# Substitutions in an antibody against a bacterial deaminase

The antibody Fv studied here covers a patch of helices and loops on a bacterial deaminase, where hydrophobic side chains lie among glutamates and arginines. All structures and effects come from computational prediction, and none is measured.

Target: MSAPIGPYSPIVRAGSLVVTSGQLGILPSETGPVLVEGGTSAQLRQALANALELLSSEALRIEDVIKATVFLVDMSEFANVNEVWIEFFAGHRPARTAIGVSALPLGASIEIELWAVDPSESSI

Starting binder: VH: EVQLVESGGGLVQPGGSLRLSCAASGFTFSDYWMHWVRQAPGKGLEWVAVVLPYNGITNYADSVKGRFTISADTSKNTAYLQMNSLRAEDTAVYYCSREKSLGTAGSDYWGQGTLVTVSS VL: DIQMTQSPSSLSASVGDRVTITCRASQDILIFLAWYQQKPGKAPKLLIYSATFLQSGVPSRFSGSRSGTDFTLTISSLQPEDFATYYCQQLNENYYSLTFGQGTKVEIK

Folding the sequences together gives this model.
Amino acid sequence: MSAPIGPYSPIVRAGSLVVTSGQLGILPSETGPVLVEGGTSAQLRQALANALELLSSEALRIEDVIKATVFLVDMSEFANVNEVWIEFFAGHRPARTAIGVSALPLGASIEIELWAVDPSESSI
Amino acid sequence: EVQLVESGGGLVQPGGSLRLSCAASGFTFSDYWMHWVRQAPGKGLEWVAVVLPYNGITNYADSVKGRFTISADTSKNTAYLQMNSLRAEDTAVYYCSREKSLGTAGSDYWGQGTLVTVSS
Amino acid sequence: DIQMTQSPSSLSASVGDRVTITCRASQDILIFLAWYQQKPGKAPKLLIYSATFLQSGVPSRFSGSRSGTDFTLTISSLQPEDFATYYCQQLNENYYSLTFGQGTKVEIK
């Protein structure tokens, strides 16, 4: 599980609502987090894996995700983002926003955040 | 209801070829990873190959690379395994399976299997 | 190249026993691990997905846990229908490949 690289929580629960911080395609190393090789698609696969590990710590699954935000440095990669999306989500379709940005932390090419609703919290 | 039905197994001589089919129904075929997994008599499970029909991405176990080809036909909701240069060690029951997704890791539906026997 | 070491290869147990089966990954695989049950002549049946989540229709006596690269399947109180072979399976999300553990045969004592 990736540790935060600043003064924030990687995941927060507010009742049935669970949200992640922005997730990058990083792995831990002795010198701190390192971006995976392989460009935007590889970074997105790793960022999604990191986000799902966080949701799992709250006993949530990918099917519990209702909203995703994708921050992308190079919008020409949008089709590649969609291919990785199908790989991970299969038939599940959260609401999604994708926007272009000028830069991301650590020089990353993509960042994602996920919002989930805990179905065991029936008040929503 | 999700269903997977394998067909095309049989007896074949070493060096021969055989094509397996996995007919799928009850889900959006293009959205799910489809696997072939085999089990030799009295042995454990061995992954063989995978395809994502949406974009045609594939991968293979080292033991079958260059001899086997997995494919998908979205118009027929069917995955195929073309097996060439068959060897005795390819004798197994071949299952197709649907992975829930990469994000969930697990194959929730399996066919009943089709037997391939490679012998003289 | 990820290797999965499953142990034990077999065990004998009585109805009512607590049974624990382990898989160790050769590197970090996060949550990308599943557990299957297989009875002779049948296709495998998914028990646990994403390391810890119970598949629909699977009895609650089955559970999965993770500690780093060590994964455990637990049957809290073994029932007669649980005598079977169990497999772990990892998924490599970067290379789209699967690896199964060698299997654990659970036999009646």

Binder residues carry HC (heavy chain) or LC (light chain); unprefixed residues belong to the target. Numbering is sequential along each chain. The current lead, the best design so far, begins as the starting binder.

## Step 1: HC S101G

Problem: HC S101, in CDR-H3, hydrogen-bonds to the F88 backbone. Imagine glycine there. How would predicted affinity compare?

Solution: It is higher, and the substitution is kept. Glycine only grazes the target, but neighbouring HC K100 gains a salt bridge with E63, perhaps because the loop bends more freely.

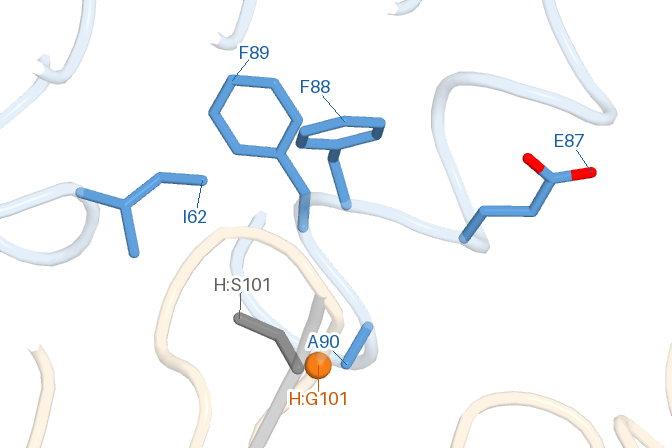
HC S101G beside target E87, F88 and A90, with the old side chain gray, the new residue orange and the target blue. The close-ups each come from a single predicted structure, whose polar contacts are dashed; the discussion ignores those that don't recur across predictions.

## Step 2: HC L102Y

Problem: HC L102 rests against E87 and F88 and shares a backbone hydrogen bond with E87. True or false: tyrosine changes predicted binding very little.

Solution: False; predicted binding deteriorates, so leucine stays. Tyrosine preserves those contacts, but LC E93 loses its packing against F88 and LC Y96 against E87, suggesting that the ring crowds its neighbours.

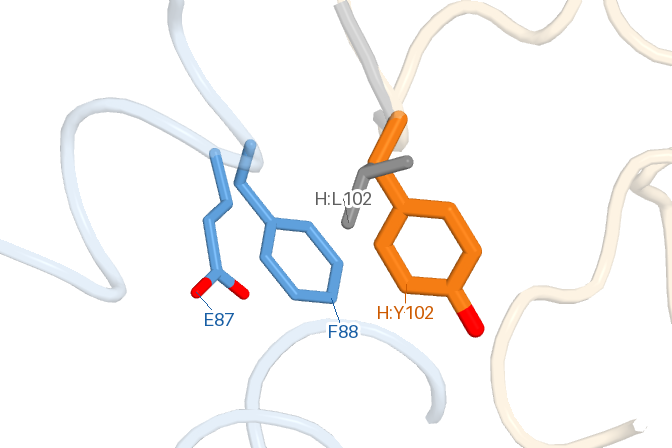
HC L102Y with target E87 and F88.

## Step 3: LC Y96F

Problem: LC Y96, in CDR-L3, hydrogen-bonds to R45 and E87. Is removing its hydroxyl a help, a hindrance or neither?

Solution: Neither, by prediction, and the current lead stands. Phenylalanine makes no lasting contact, so those hydrogen bonds seem dispensable.

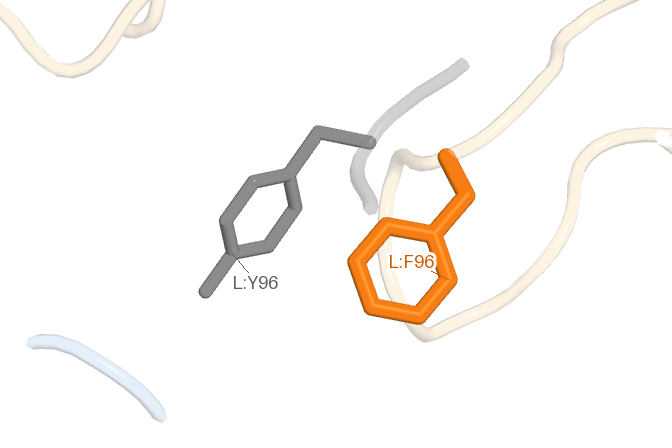
LC Y96F, with the old binder overlaid on the new pose and no target residue near enough to draw.

## Step 4: LC E93Y

Problem: LC E93, also in CDR-L3, lies against F88. Is a tyrosine variant expected to keep, gain or lose binding?

Solution: It is expected to gain greatly and becomes the current lead. The ring covers Q46, A49 and F88, and the residue hydrogen-bonds to Q46. An aromatic probably suits this partly hydrophobic surface better than a carboxylate.

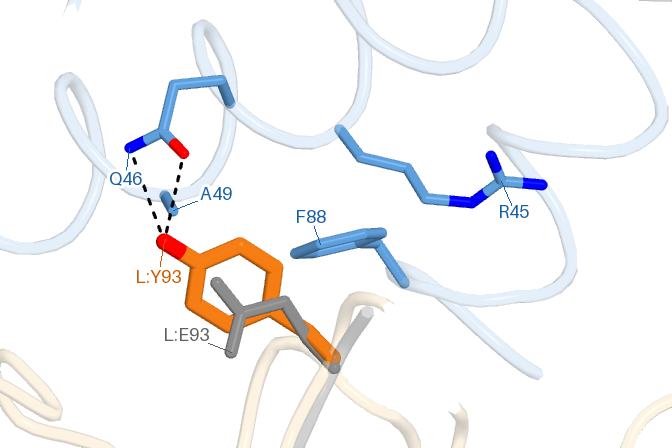
LC E93Y with target R45, Q46, A49 and F88.

## Step 5: LC Y93K

Problem: Imagine lysine replacing that tyrosine against Q46, A49 and F88. How would affinity compare?

Solution: Predicted affinity is far lower, so tyrosine stays. Lysine finds no stable partner, and LC L30 and LC I31 lose contact with E53. Apparently neither charge tried here can match the ring's packing.

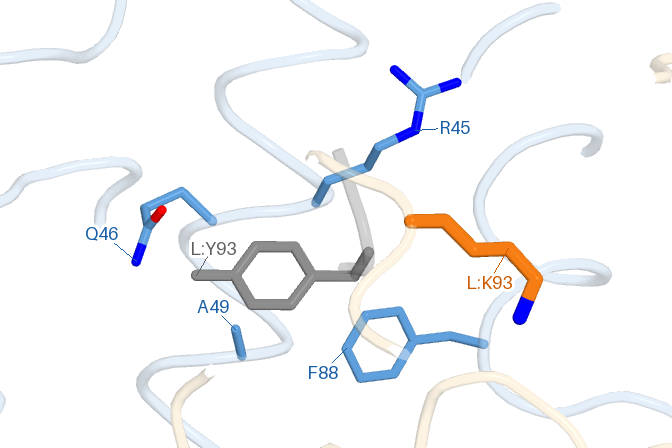
LC Y93K with target R45, Q46, A49 and F88.

## Step 6: HC N55A/G103L and LC F32T/F53L

Problem: HC N55 grazes E83 and E87, and HC G103 bonds backbone to backbone with F88. LC F32 touches A49 and F88, and LC F53 touches A59, L60 and R61. True or false: these substitutions hardly alter binding.

Solution: False; predicted binding falls sharply, and all are discarded. HC A55 meets E83, HC L103 trades the backbone bond for packing, LC T32 disengages, and LC L53 lacks the L60 contact. The lost bond may matter, but no substitution is isolated here.

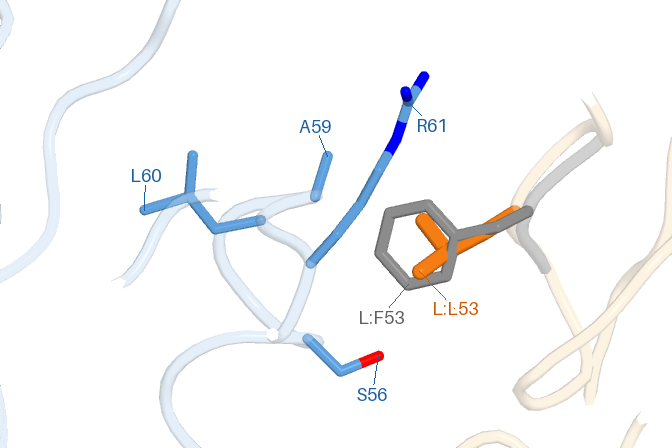
LC F53L with target S56, A59, L60 and R61.

## Step 7: HC E99I and LC F53Y/Y96F/L98V

Problem: HC E99 and LC L98 lack lasting target contacts. LC F53, in CDR-L2, lies along A59 to R61, and LC Y96 meets R45 and E87. Is this set a help, a hindrance or neither?

Solution: A predicted help, and all are carried forward. LC Y53 hydrogen-bonds to R61, while LC F96 rests on R45 and E87. HC I99 and LC V98 still make no steady contact but might shape the loops. The contacts cannot apportion the credit.

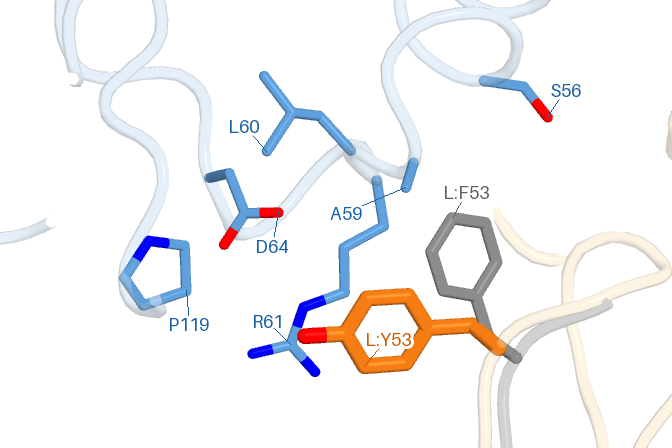
LC F53Y with target A59, L60, R61 and D64.

## Step 8: HC G103L

Problem: HC G103 makes its backbone hydrogen bond with F88. Should leucine alone keep, gain or lose binding?

Solution: It is predicted to lose heavily, so glycine stays. Leucine reaches A49, L52, I62 and F88, but the bond disappears. A side chain probably prevents the backbones from approaching closely.

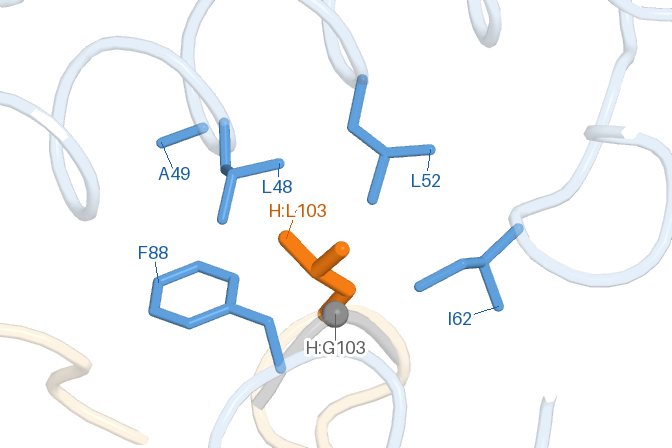
HC G103L with target A49, L52, I62 and F88.

## Step 9: HC L102D

Problem: Imagine aspartate replacing HC L102 against E87 and F88. How would affinity compare?

Solution: Computed affinity is far lower, and leucine stays. Aspartate merely brushes F88, and the backbone bond to E87 is gone. A short, acidic side chain likely packs poorly and repels that glutamate.

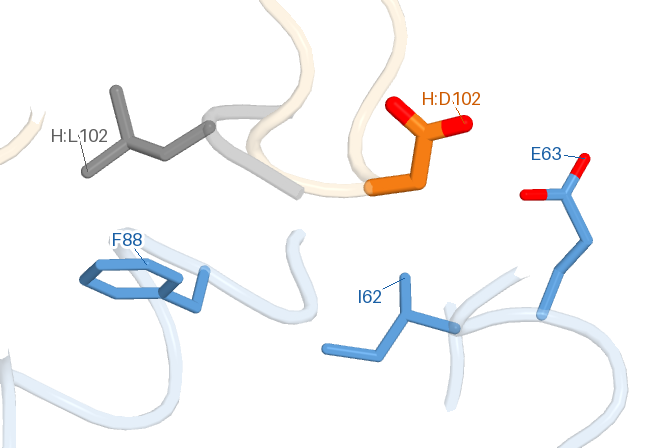
HC L102D with target I62, E63 and F88, the old binder overlaid on the new pose.

## Step 10: HC D31Y/K100H and LC L30I/Y93L

Problem: HC D31 and HC K100 form salt bridges with R93 and E63, respectively. LC L30 touches A49 and E53, and LC Y93 spans R45, Q46, A49 and F88. True or false: these substitutions change binding little.

Solution: False; predicted binding deteriorates greatly, and the current lead stands. The salt bridges vanish, LC I30 retains only E53, and LC L93 only F88. Lost charge pairing and reduced packing may both contribute.

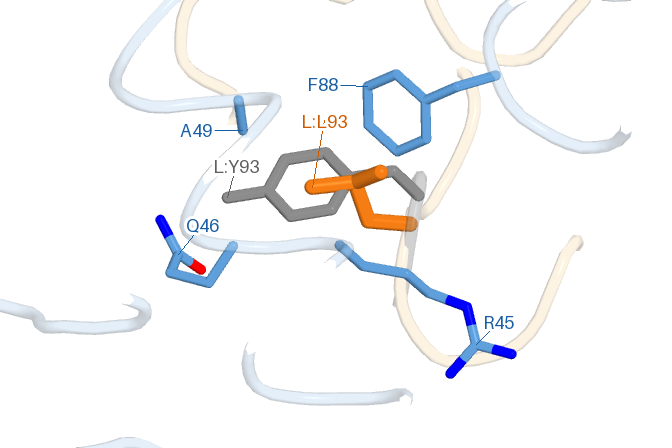
LC Y93L with target R45, Q46, A49 and F88.

## Step 11: HC N55V/G101S/L102G/G103K

Problem: HC N55 now hydrogen-bonds to E87, HC G101 skims the surface, and HC L102 and HC G103 hold the E87 and F88 backbones. Do these substitutions help, hinder or neither?

Solution: They greatly hinder predicted binding and are dropped. HC S101 bonds to E63, HC G102 to the F88 backbone, and HC K103 pairs with E87. These gains apparently cannot replace the original backbone pairing, leucine packing and HC K100 salt bridge.

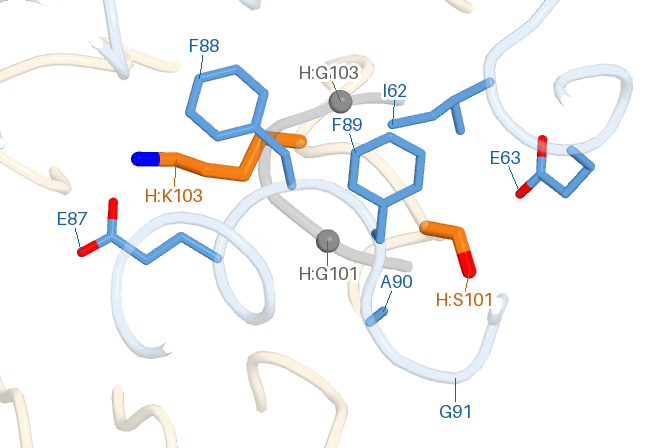
HC G101S/G103K with target E63, E87 and F88.

## Step 12: HC G103D and LC L30I/Y53R/Y93F

Problem: HC G103 hydrogen-bonds to F88, LC Y53 to R61 and LC Y93 to Q46, while LC L30 touches A49 and E53. Does this variant keep, gain or lose binding?

Solution: A large loss is expected, so it is set aside. Those hydrogen bonds vanish, plausibly outweighing a new salt bridge between HC D103 and R61. LC I30 and LC F93 preserve the packing, and LC R53 shifts to A59.

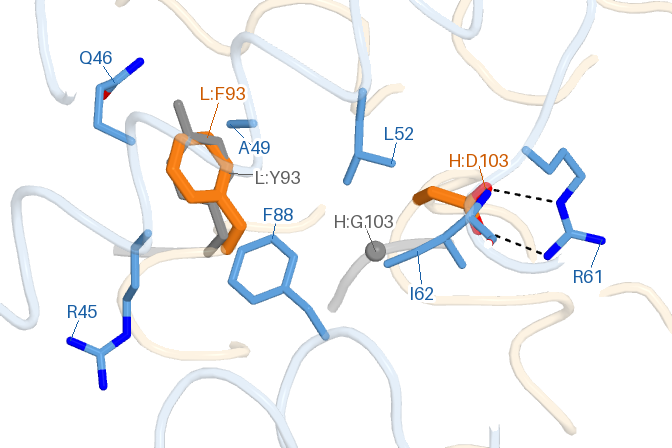
LC Y93F and HC G103D with target Q46, R61, I62 and F88.

## Step 13: HC Y54K/L102G/A105G and LC F96R

Problem: HC Y54 touches E83 and I86, HC L102 touches E87 and F88, and LC F96 touches R45 and E87. HC A105 has no regular partner. With all replaced, how would affinity compare?

Solution: Predicted affinity is far lower, and the current lead remains. The variant cannot be placed reliably, so lost hydrophobic packing is only a guess.

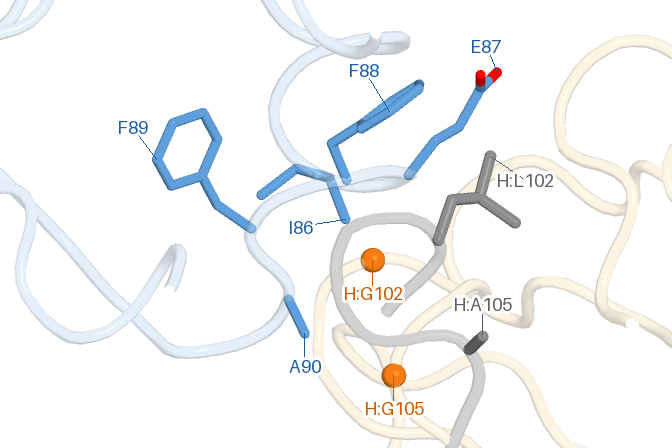
HC L102G/A105G overlaid on the earlier design's pose, with target I86, E87 and F88.

## Step 14: HC D31E/Y54K/L102F and LC Y93S

Problem: HC D31 pairs with R93, HC Y54 rests on E83 and I86, and HC L102 and LC Y93 both touch F88. True or false: binding scarcely changes with these substitutions.

Solution: False; computed binding drops steeply, and none is kept. The pose is too uncertain to interpret, though earlier steps cast suspicion on replacing HC L102 and LC Y93.

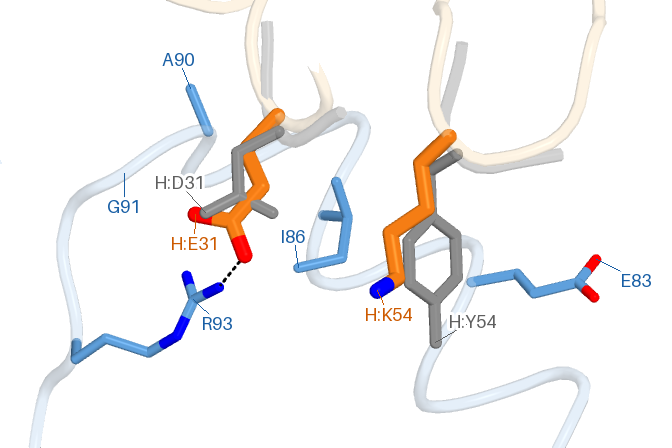
HC D31E/Y54K with target E83, I86 and R93.

## Step 15: HC Y32V/N55I/L102Y and LC F96T

Problem: HC Y32 covers A90 and G91, while HC N55, HC L102 and LC F96 all meet E87. Is this combination a help, a hindrance or neither?

Solution: A large predicted hindrance, so it is discarded. No dependable pose emerges to explain it. HC L102Y is unfavourable in step 2, and the other substitutions may add to that.

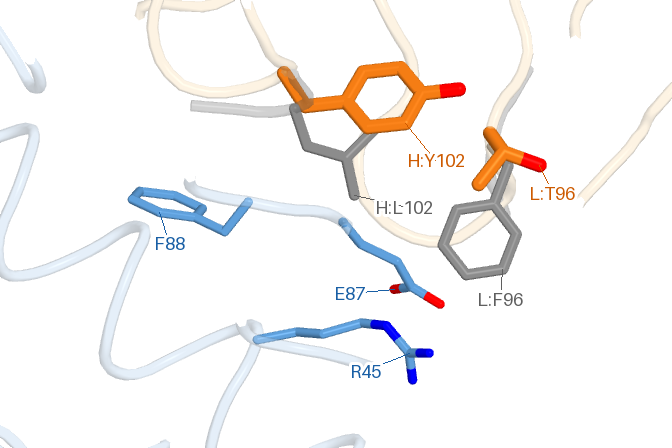
HC L102Y and LC F96T with target R45, E87 and F88.

## Step 16: LC Y53M

Problem: LC Y53 lies against R61 and hydrogen-bonds to it. Would methionine keep, gain or lose binding?

Solution: It is expected to keep it, and the current lead retains tyrosine. Methionine stretches along A59, L60 and R61, where broader packing may offset the missing hydrogen bond.

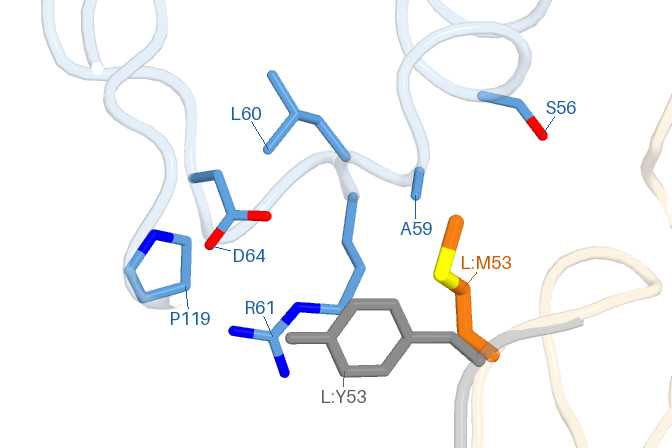
LC Y53M with target A59, L60 and R61.

## Step 17: HC G103D

Problem: Imagine aspartate alone replacing HC G103, the backbone partner of F88. How would affinity compare?

Solution: Predicted affinity is far lower, so glycine stays. Aspartate meets L52 and I62 and approaches the like-charged E63. Repulsion may contribute, but the likelier cause, shared with leucine, is the lost backbone bond.

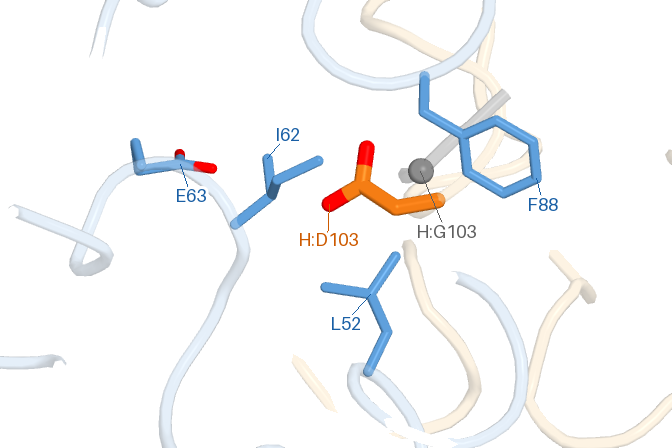
HC G103D with target L52, I62, E63 and F88.

## What this target wants from a binder

The best design comes from step 7 and carries HC E99I/S101G and LC F53Y/E93Y/Y96F/L98V. Its interface is confidently modelled, and its predicted binding is far better than the starting binder's.

Final binder: VH: EVQLVESGGGLVQPGGSLRLSCAASGFTFSDYWMHWVRQAPGKGLEWVAVVLPYNGITNYADSVKGRFTISADTSKNTAYLQMNSLRAEDTAVYYCSRIKGLGTAGSDYWGQGTLVTVSS VL: DIQMTQSPSSLSASVGDRVTITCRASQDILIFLAWYQQKPGKAPKLLIYSATYLQSGVPSRFSGSRSGTDFTLTISSLQPEDFATYYCQQLNYNYFSVTFGQGTKVEIK

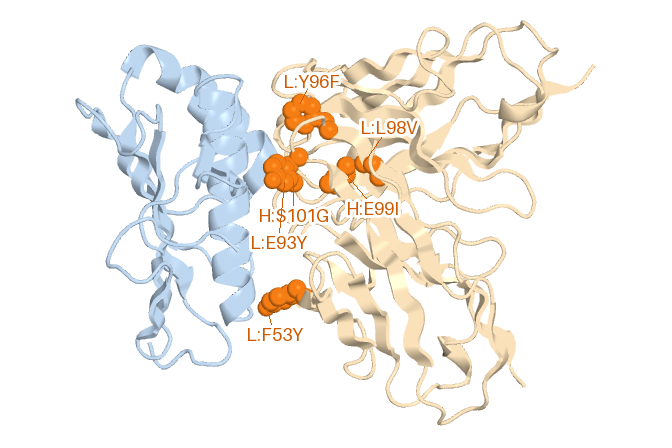
The final complex, with the target pale blue, the binder pale orange and side chains that differ from the start as orange spheres.

The predictions favor a CDR-H3 whose backbone pairs with E87 and F88. That calls for leucine at HC 102, where tyrosine and aspartate fare worse, and glycine at HC 103, where extra contacts do not repay the lost bond. Glycine is also preferred to serine at HC 101. At LC 93 they strongly favor tyrosine, spread over Q46, A49 and F88.

Around this core, the best design keeps salt bridges from HC D31 to R93 and HC K100 to E63, plus aromatic packing from HC Y32, HC Y54 and LC F32, though none is tested alone. LC 53 accepts tyrosine or methionine, and LC 96 tyrosine or phenylalanine. The predictions argue most clearly against a side chain at HC 103, an acid at HC 102 and a charge at LC 93.